# Fitting a nanobody to a DUF6894 protein

A site that mixes hydrocarbon side chains, exposed backbone and acidic groups poses a chemical problem: a binder must cover the nonpolar surface without stripping water from polar groups that it cannot pair. Here the site belonged to a DUF6894 domain-containing protein from Sphingomonas, and the binder was a nanobody.

Target sequence: MPRFYLHVFNDASVLDTEGSELPDLEAAARDAVQGIRELIAEEVVAGRPISRQHRIEIQDEDGAHLRTVFFGDVLRLRD

Starting nanobody: QVQLQESGGGLVQAGGSLRLSCAASGRTDSIGGMAWFRQTPGKEREFVAAINWKSDRTLYADSVKGRLTISRGNAKNTVSLQMNVLKPDDTAVYYCAADDKRIRFRYDYWGQGTQVTVSS

Structures and binding changes alike were computed for each variant, not measured. Numbering runs sequentially along each chain and follows no antibody scheme.

At the start, the nanobody's CDR3 loop set F105 against the target's V8, G35, L39 and I56, while neighboring R104 and R106 formed salt bridges with target D31 and E42. CDR2 lay along the target loop bearing L15 and T17. In the framework, F37 met target A12, and E44 sat near the similarly charged target D11. Each design was made from the best so far, called the incumbent.

## K54G and Y107I

Versus the starting nanobody, K54G with Y107I was predicted to bind far worse. In CDR3, Y107 had rested on target V14 and hydrogen-bonded to the backbone of target L15, whereas K54 in CDR2 had no consistent partner. The variant could not be placed reliably on the target. Losing the tyrosine seemed the likelier cause, but neither substitution was isolated, and neither was kept.

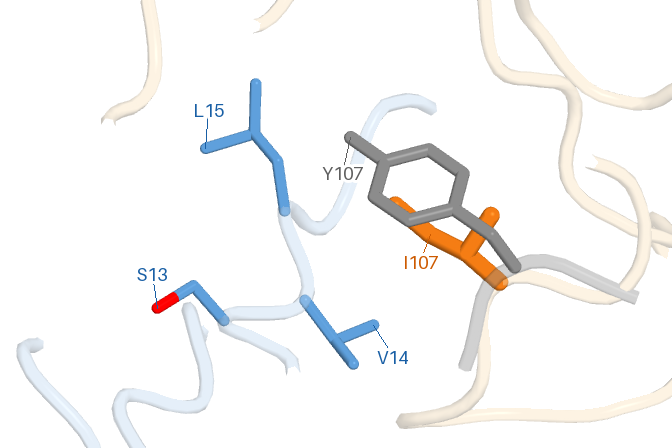
Y107I beside target S13, V14 and L15, with the old side chain gray, the new one orange and target residues blue. Throughout, dashed lines are the polar contacts of just the one model drawn; a bond that most other predictions lack is treated as absent in the text.

## N52S and I103R

N52S with I103R was predicted to make the nanobody a far better binder, and this design became the incumbent. In CDR2, serine still lay against target T17 but gave up asparagine's hydrogen bond to that residue's backbone. Position 103 in CDR3 had no regular contact before or after. These contacts did not explain the gain or show which substitution supplied it.

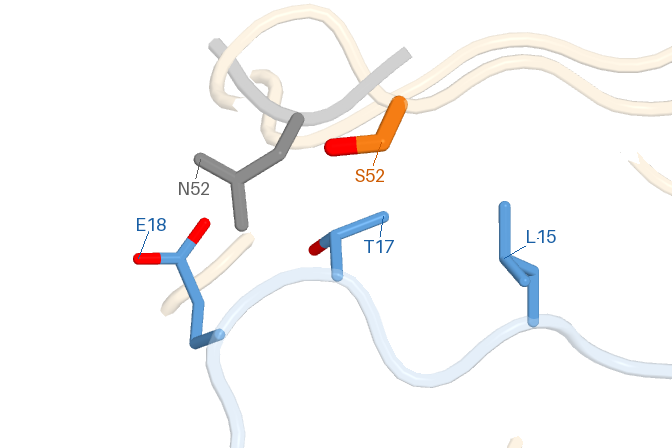
N52S beside target L15, T17 and E18.

## G33A

For G33A, computed affinity went down, and glycine was retained. This CDR1 position only grazed target T17 with either residue. Elsewhere, the incumbent's salt bridge from K54 to target E18 disappeared, as did its hydrogen bond from D99 to target T17. The added methyl group may have disturbed the neighboring loops.

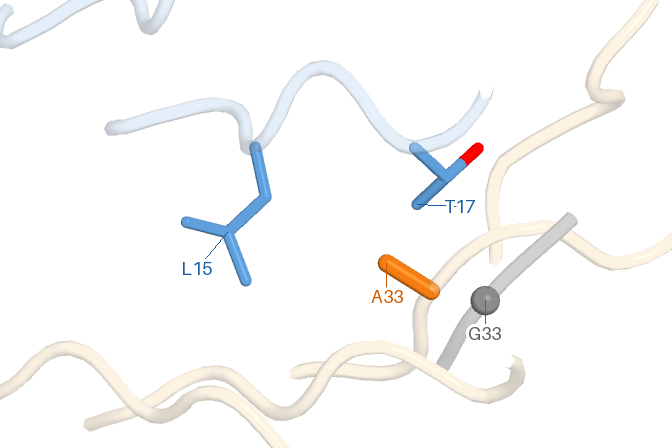
G33A near target L15 and T17.

## G33A and K101R

Pairing G33A with K101R lowered predicted affinity relative to the incumbent, so both were dropped. Alanine again skimmed target T17, and binder D99 again lost its hydrogen bond there. In CDR3, K101 had leaned on target E18, but arginine found no lasting partner. Given the preceding design, G33A could have accounted for the decline.

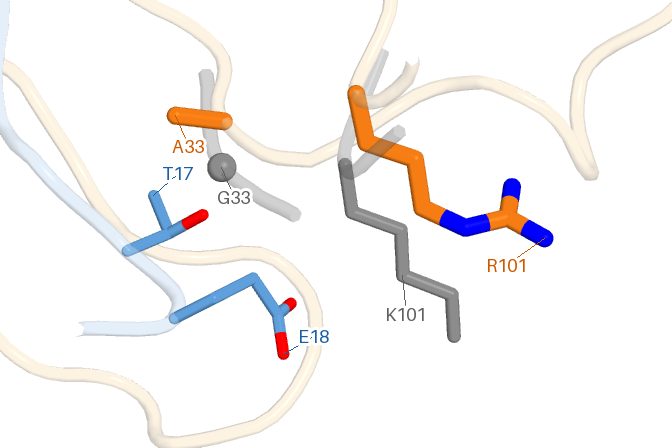
K101R and G33A with target T17 and E18.

## D99H and Y107L

When D99H and Y107L were introduced, the incumbent remained by far the better predicted binder. Within CDR3, histidine lost aspartate's hydrogen bond to target T17. Leucine still touched target V14 but lacked the tyrosine's backbone hydrogen bond, which in this incumbent went to target S13. Binder K54 and L59 also parted from target E18 and F9. Removing polar anchors may have loosened the fit, though neither substitution could be blamed alone.

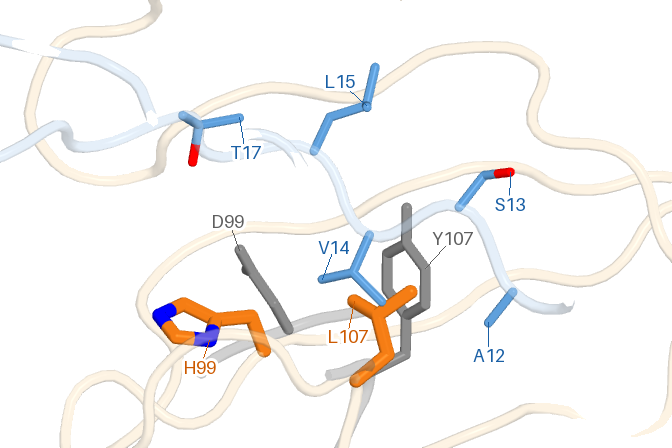
Y107L and D99H with target A12 through L15 and T17.

## L59I and R104Y

L59I with R104Y was expected to make binding much weaker and was discarded. In CDR2, L59 had contacted target F9, while R104 in CDR3 had paired with target D31. No dependable bound arrangement emerged. Tyrosine cannot replace arginine's positive charge, and isoleucine branches closer to the backbone than leucine, so either change might have unsettled the interface.

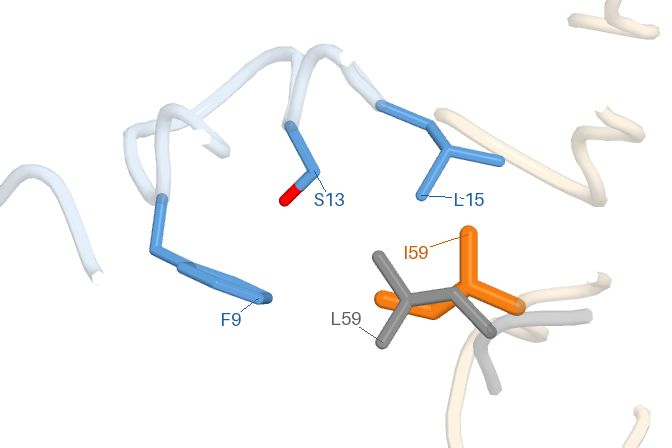
L59I beside target F9, S13 and L15.

## W53L

Versus the incumbent, W53L was predicted to bind better, and it was carried forward with N52S and I103R. Neither side chain at this CDR2 position consistently reached the target. Binder R57 gained a hydrogen bond to target Q59, while binder D99 lost its bond to target T17. The benefit was presumably indirect, with the smaller residue letting CDR2 settle differently.

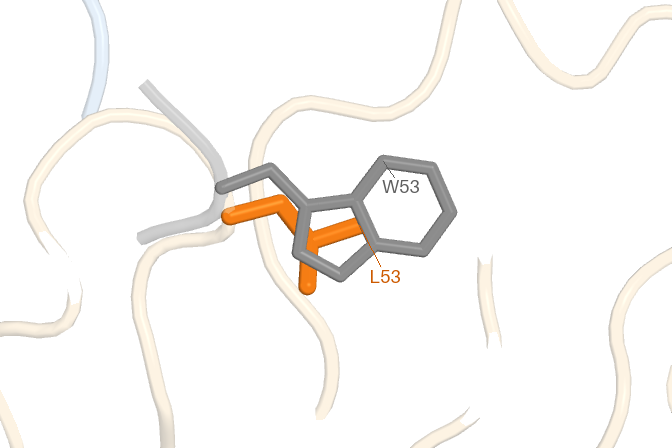
W53L, with no target residue close enough to be drawn.

## S52N

The reversion S52N was predicted to leave the nanobody a poorer binder, so serine stayed. Serine had only brushed target L15 and T17, whereas asparagine pressed on T17 and bonded to its backbone. Binder D99 also regained its bond to that threonine, but binder F47 and L59 lost contact with target A12 and S13. The added hydrogen bonds apparently came at the cost of packing elsewhere, suggesting that N52S had contributed to the earlier gain.

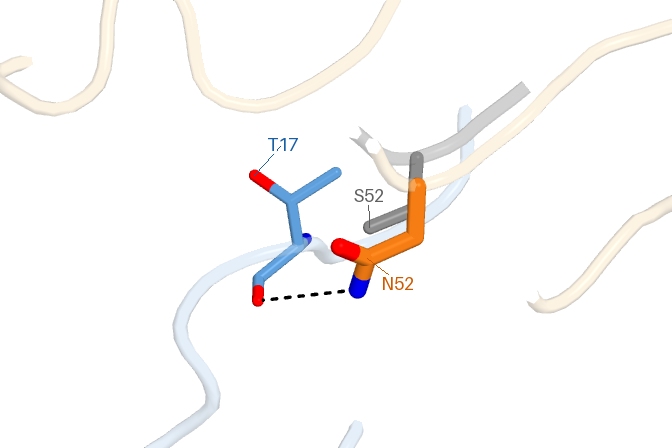
S52N beside target T17.

## L59T

Modelled affinity fell with L59T, which was not kept. The CDR2 leucine had spanned target F9, S13 and L15, and threonine retained all but F9. A shorter, more polar side chain was probably less able to cover that aromatic ring.

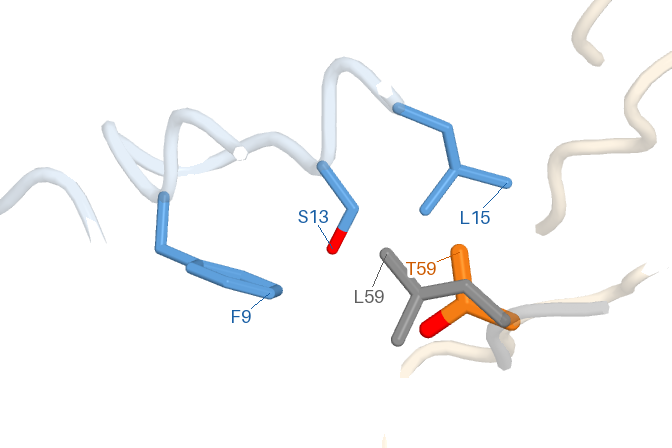
L59T with target F9, S13 and L15.

## R57W and R106I

Together, R57W and R106I lowered predicted affinity, and the incumbent stood. In CDR2, tryptophan exchanged the hydrogen bond to target Q59 for packing against target Y5, H7, E61 and G63. In CDR3, isoleucine surrendered the salt bridge to target E42 and scarcely reached target V14. The lost polar pairings may have outweighed the broader packing, but the separate effects remained unknown.

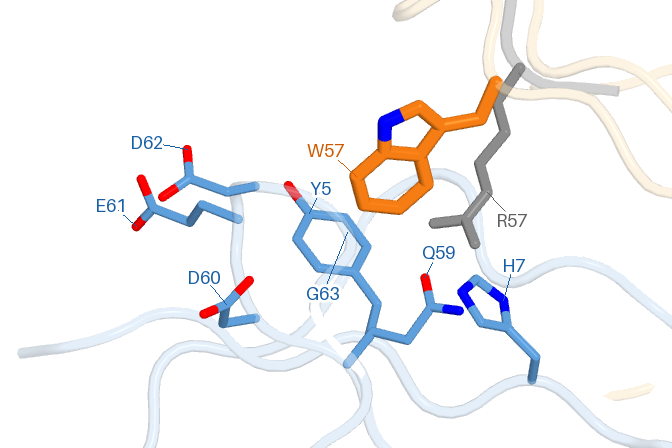
R57W with target Y5, H7 and Q59 through G63.

## Y107D

Set against Y107D, the incumbent remained much the stronger predicted binder. Tyrosine had covered target A12 and V14 while bonding to the backbone of S13, and aspartate kept only the V14 contact. It was probably too short to do the same work, and it brought negative charge to an already acidic surface.

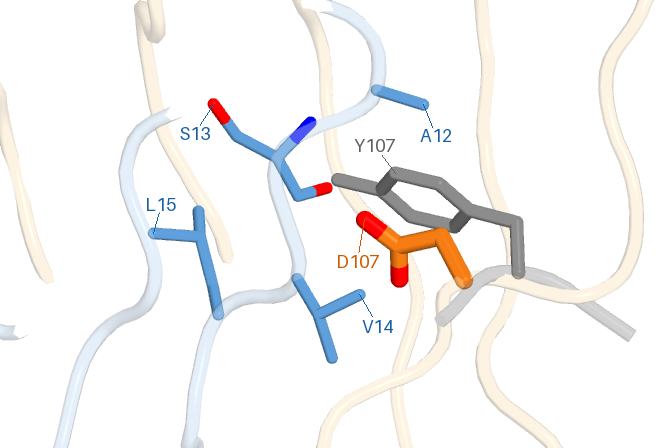
Y107D beside target A12, S13, V14 and L15.

## K101R and Y107F

K101R with Y107F was expected to weaken binding greatly and was set aside. Phenylalanine stayed on target V14 but lost A12 and the S13 backbone bond, while arginine did not maintain lysine's contact with target E18. The nanobody shifted on the target. Because phenylalanine lacks only tyrosine's hydroxyl, that group may have helped fix the orientation, although this design could not separate the substitutions.

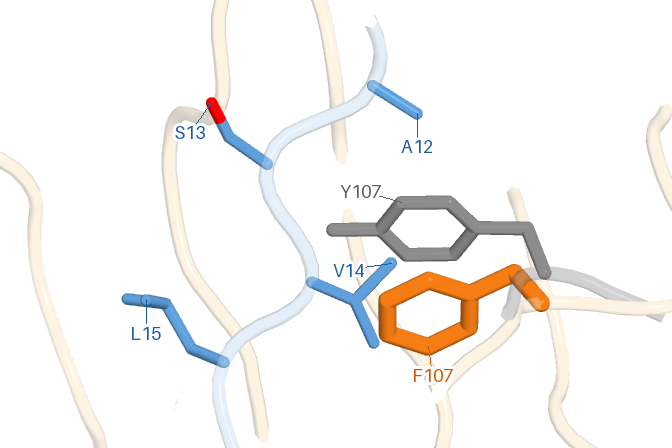
Y107F beside target A12, S13, V14 and L15.

## K101R

Alone, K101R was predicted to bind about as well as the incumbent, which was retained. Arginine preserved the packing on target E18 and added a salt bridge, perhaps gaining little because pairing exposed charges costs hydration. This result pointed to Y107F as the main liability in the preceding design.

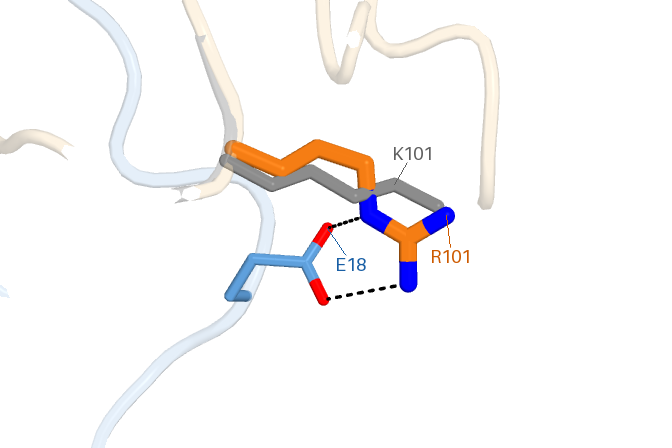
K101R beside target E18.

## S52H

S52H was predicted to leave the nanobody a far poorer binder and was rejected. Where serine had made glancing contact, histidine pressed against target T17 and E18. The nanobody moved, its F47 left target A12 and S13 for L15, and its K54 lost the salt bridge to target E18. The ring seemed too bulky for the incumbent's arrangement.

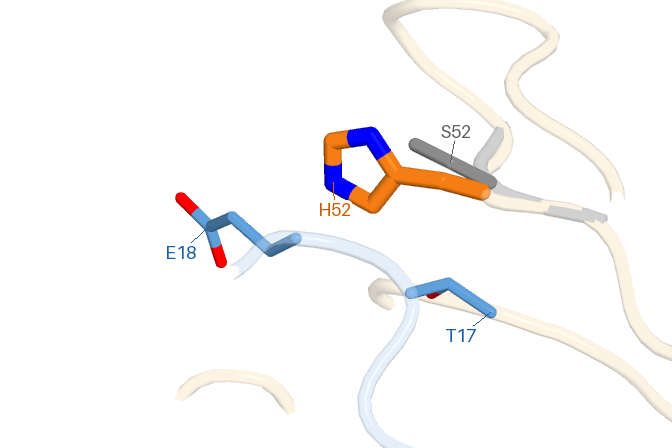
S52H near target T17 and E18, with the old binder laid onto the new pose.

## L59Y and R106K

Computed affinity dropped sharply with L59Y and R106K, and neither was adopted. Tyrosine kept leucine's contacts with target F9 and L15 but lost S13, while lysine preserved the salt bridge to target E42. Such modest contact changes did not explain so large a decline.

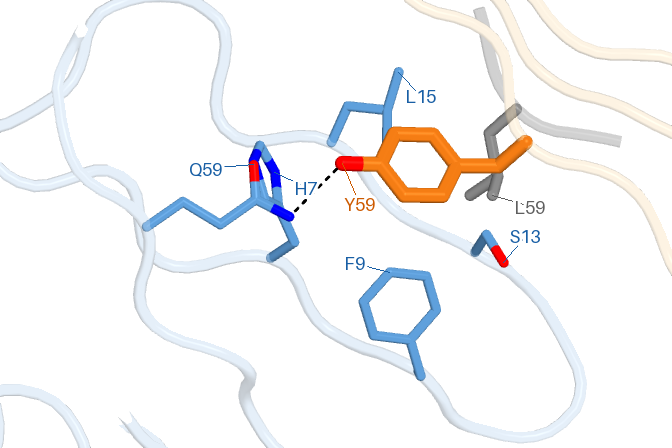
L59Y among target H7, F9, S13, L15 and Q59.

## S52P

Relative to the incumbent, S52P lowered predicted affinity, and serine again stayed. Proline sat more firmly on target L15 and T17, but binder F47 lost target A12 and binder K54 lost its salt bridge to target E18. As with asparagine and histidine, closer contact here appeared to compromise the fit elsewhere.

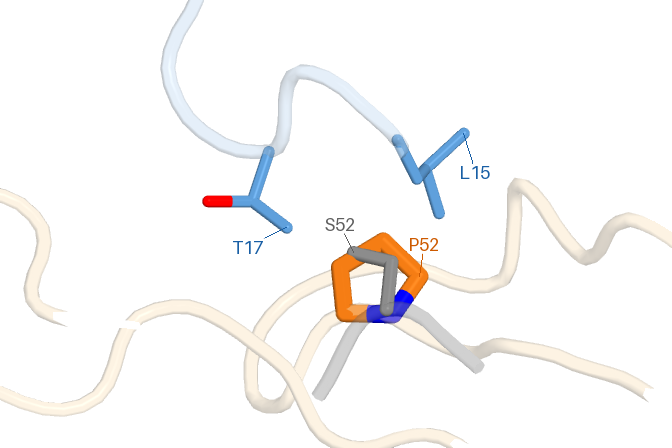
S52P beside target L15 and T17.

## F105L

When F105L was introduced, the incumbent remained the better predicted binder by a wide margin. Leucine retained the contacts with target V8, G35 and L39 but no longer reached L6 or I56. The larger aromatic ring probably filled this hydrophobic pocket between helix and strands more completely.

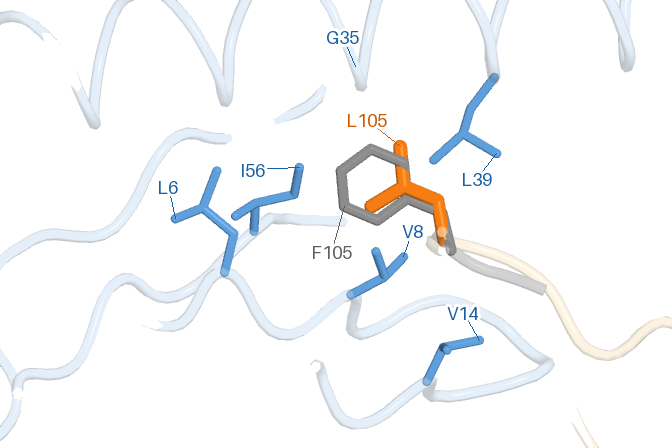
F105L among target L6, V8, V14, G35, L39 and I56.

## K54V

K54V was expected to make binding weaker and was not retained. Valine traded the CDR2 salt bridge to target E18 for faint contact with target T17 and E18. Binder K101 took up a bridge to that glutamate, but binder F47 and L59 slipped from target A12 and S13. The replacement bridge apparently did not hold the interface in the same way.

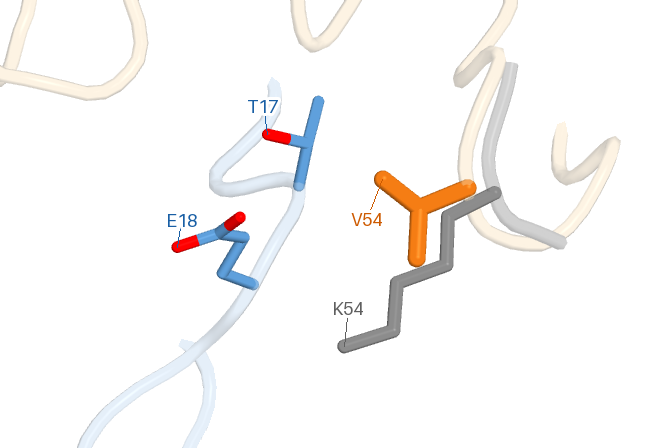
K54V beside target T17 and E18.

## N52S, W53L and I103R together

The best design overall carried N52S, W53L and I103R. It was predicted to bind far better than the starting nanobody, and its interface was modelled with confidence.

Final nanobody: QVQLQESGGGLVQAGGSLRLSCAASGRTDSIGGMAWFRQTPGKEREFVAAISLKSDRTLYADSVKGRLTISRGNAKNTVSLQMNVLKPDDTAVYYCAADDKRRRFRYDYWGQGTQVTVSS

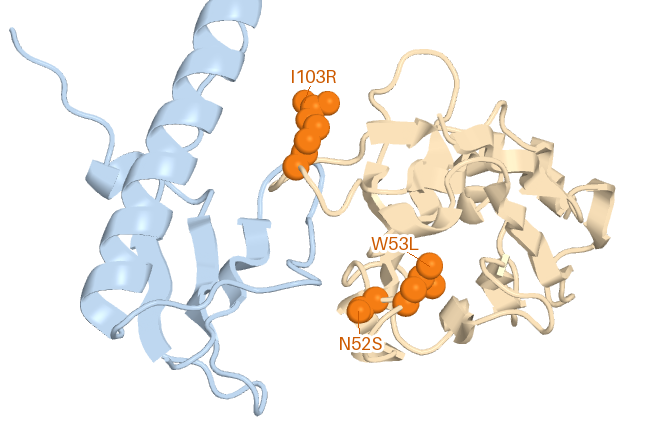
The final complex, with the target pale blue, the binder pale orange and the N52S, W53L and I103R side chains as orange spheres.

For this target, the predictions favored an aromatic core in the binder's CDR3: phenylalanine at 105 to reach target L6 and I56, and tyrosine at 107 to cover target A12 and V14 while bonding to the S13 backbone. Around that core, they favored positive side chains facing the target's acids, with binder K54, R104 and R106 meeting E18, D31 and E42. Of these, only K54 was changed alone. Binder position 101 tolerated lysine or arginine, and the contribution of R103 remained unresolved.

In CDR2, the predictions favored a small serine at 52, leucine over tryptophan at 53, and leucine at 59 to span target F9, S13 and L15. They disfavored enlarging binder G33 or S52, shortening L59, removing the charge at 54, or replacing either aromatic anchor. An added contact was generally no predicted advantage when it cost packing along the target's A12 to L15 loop.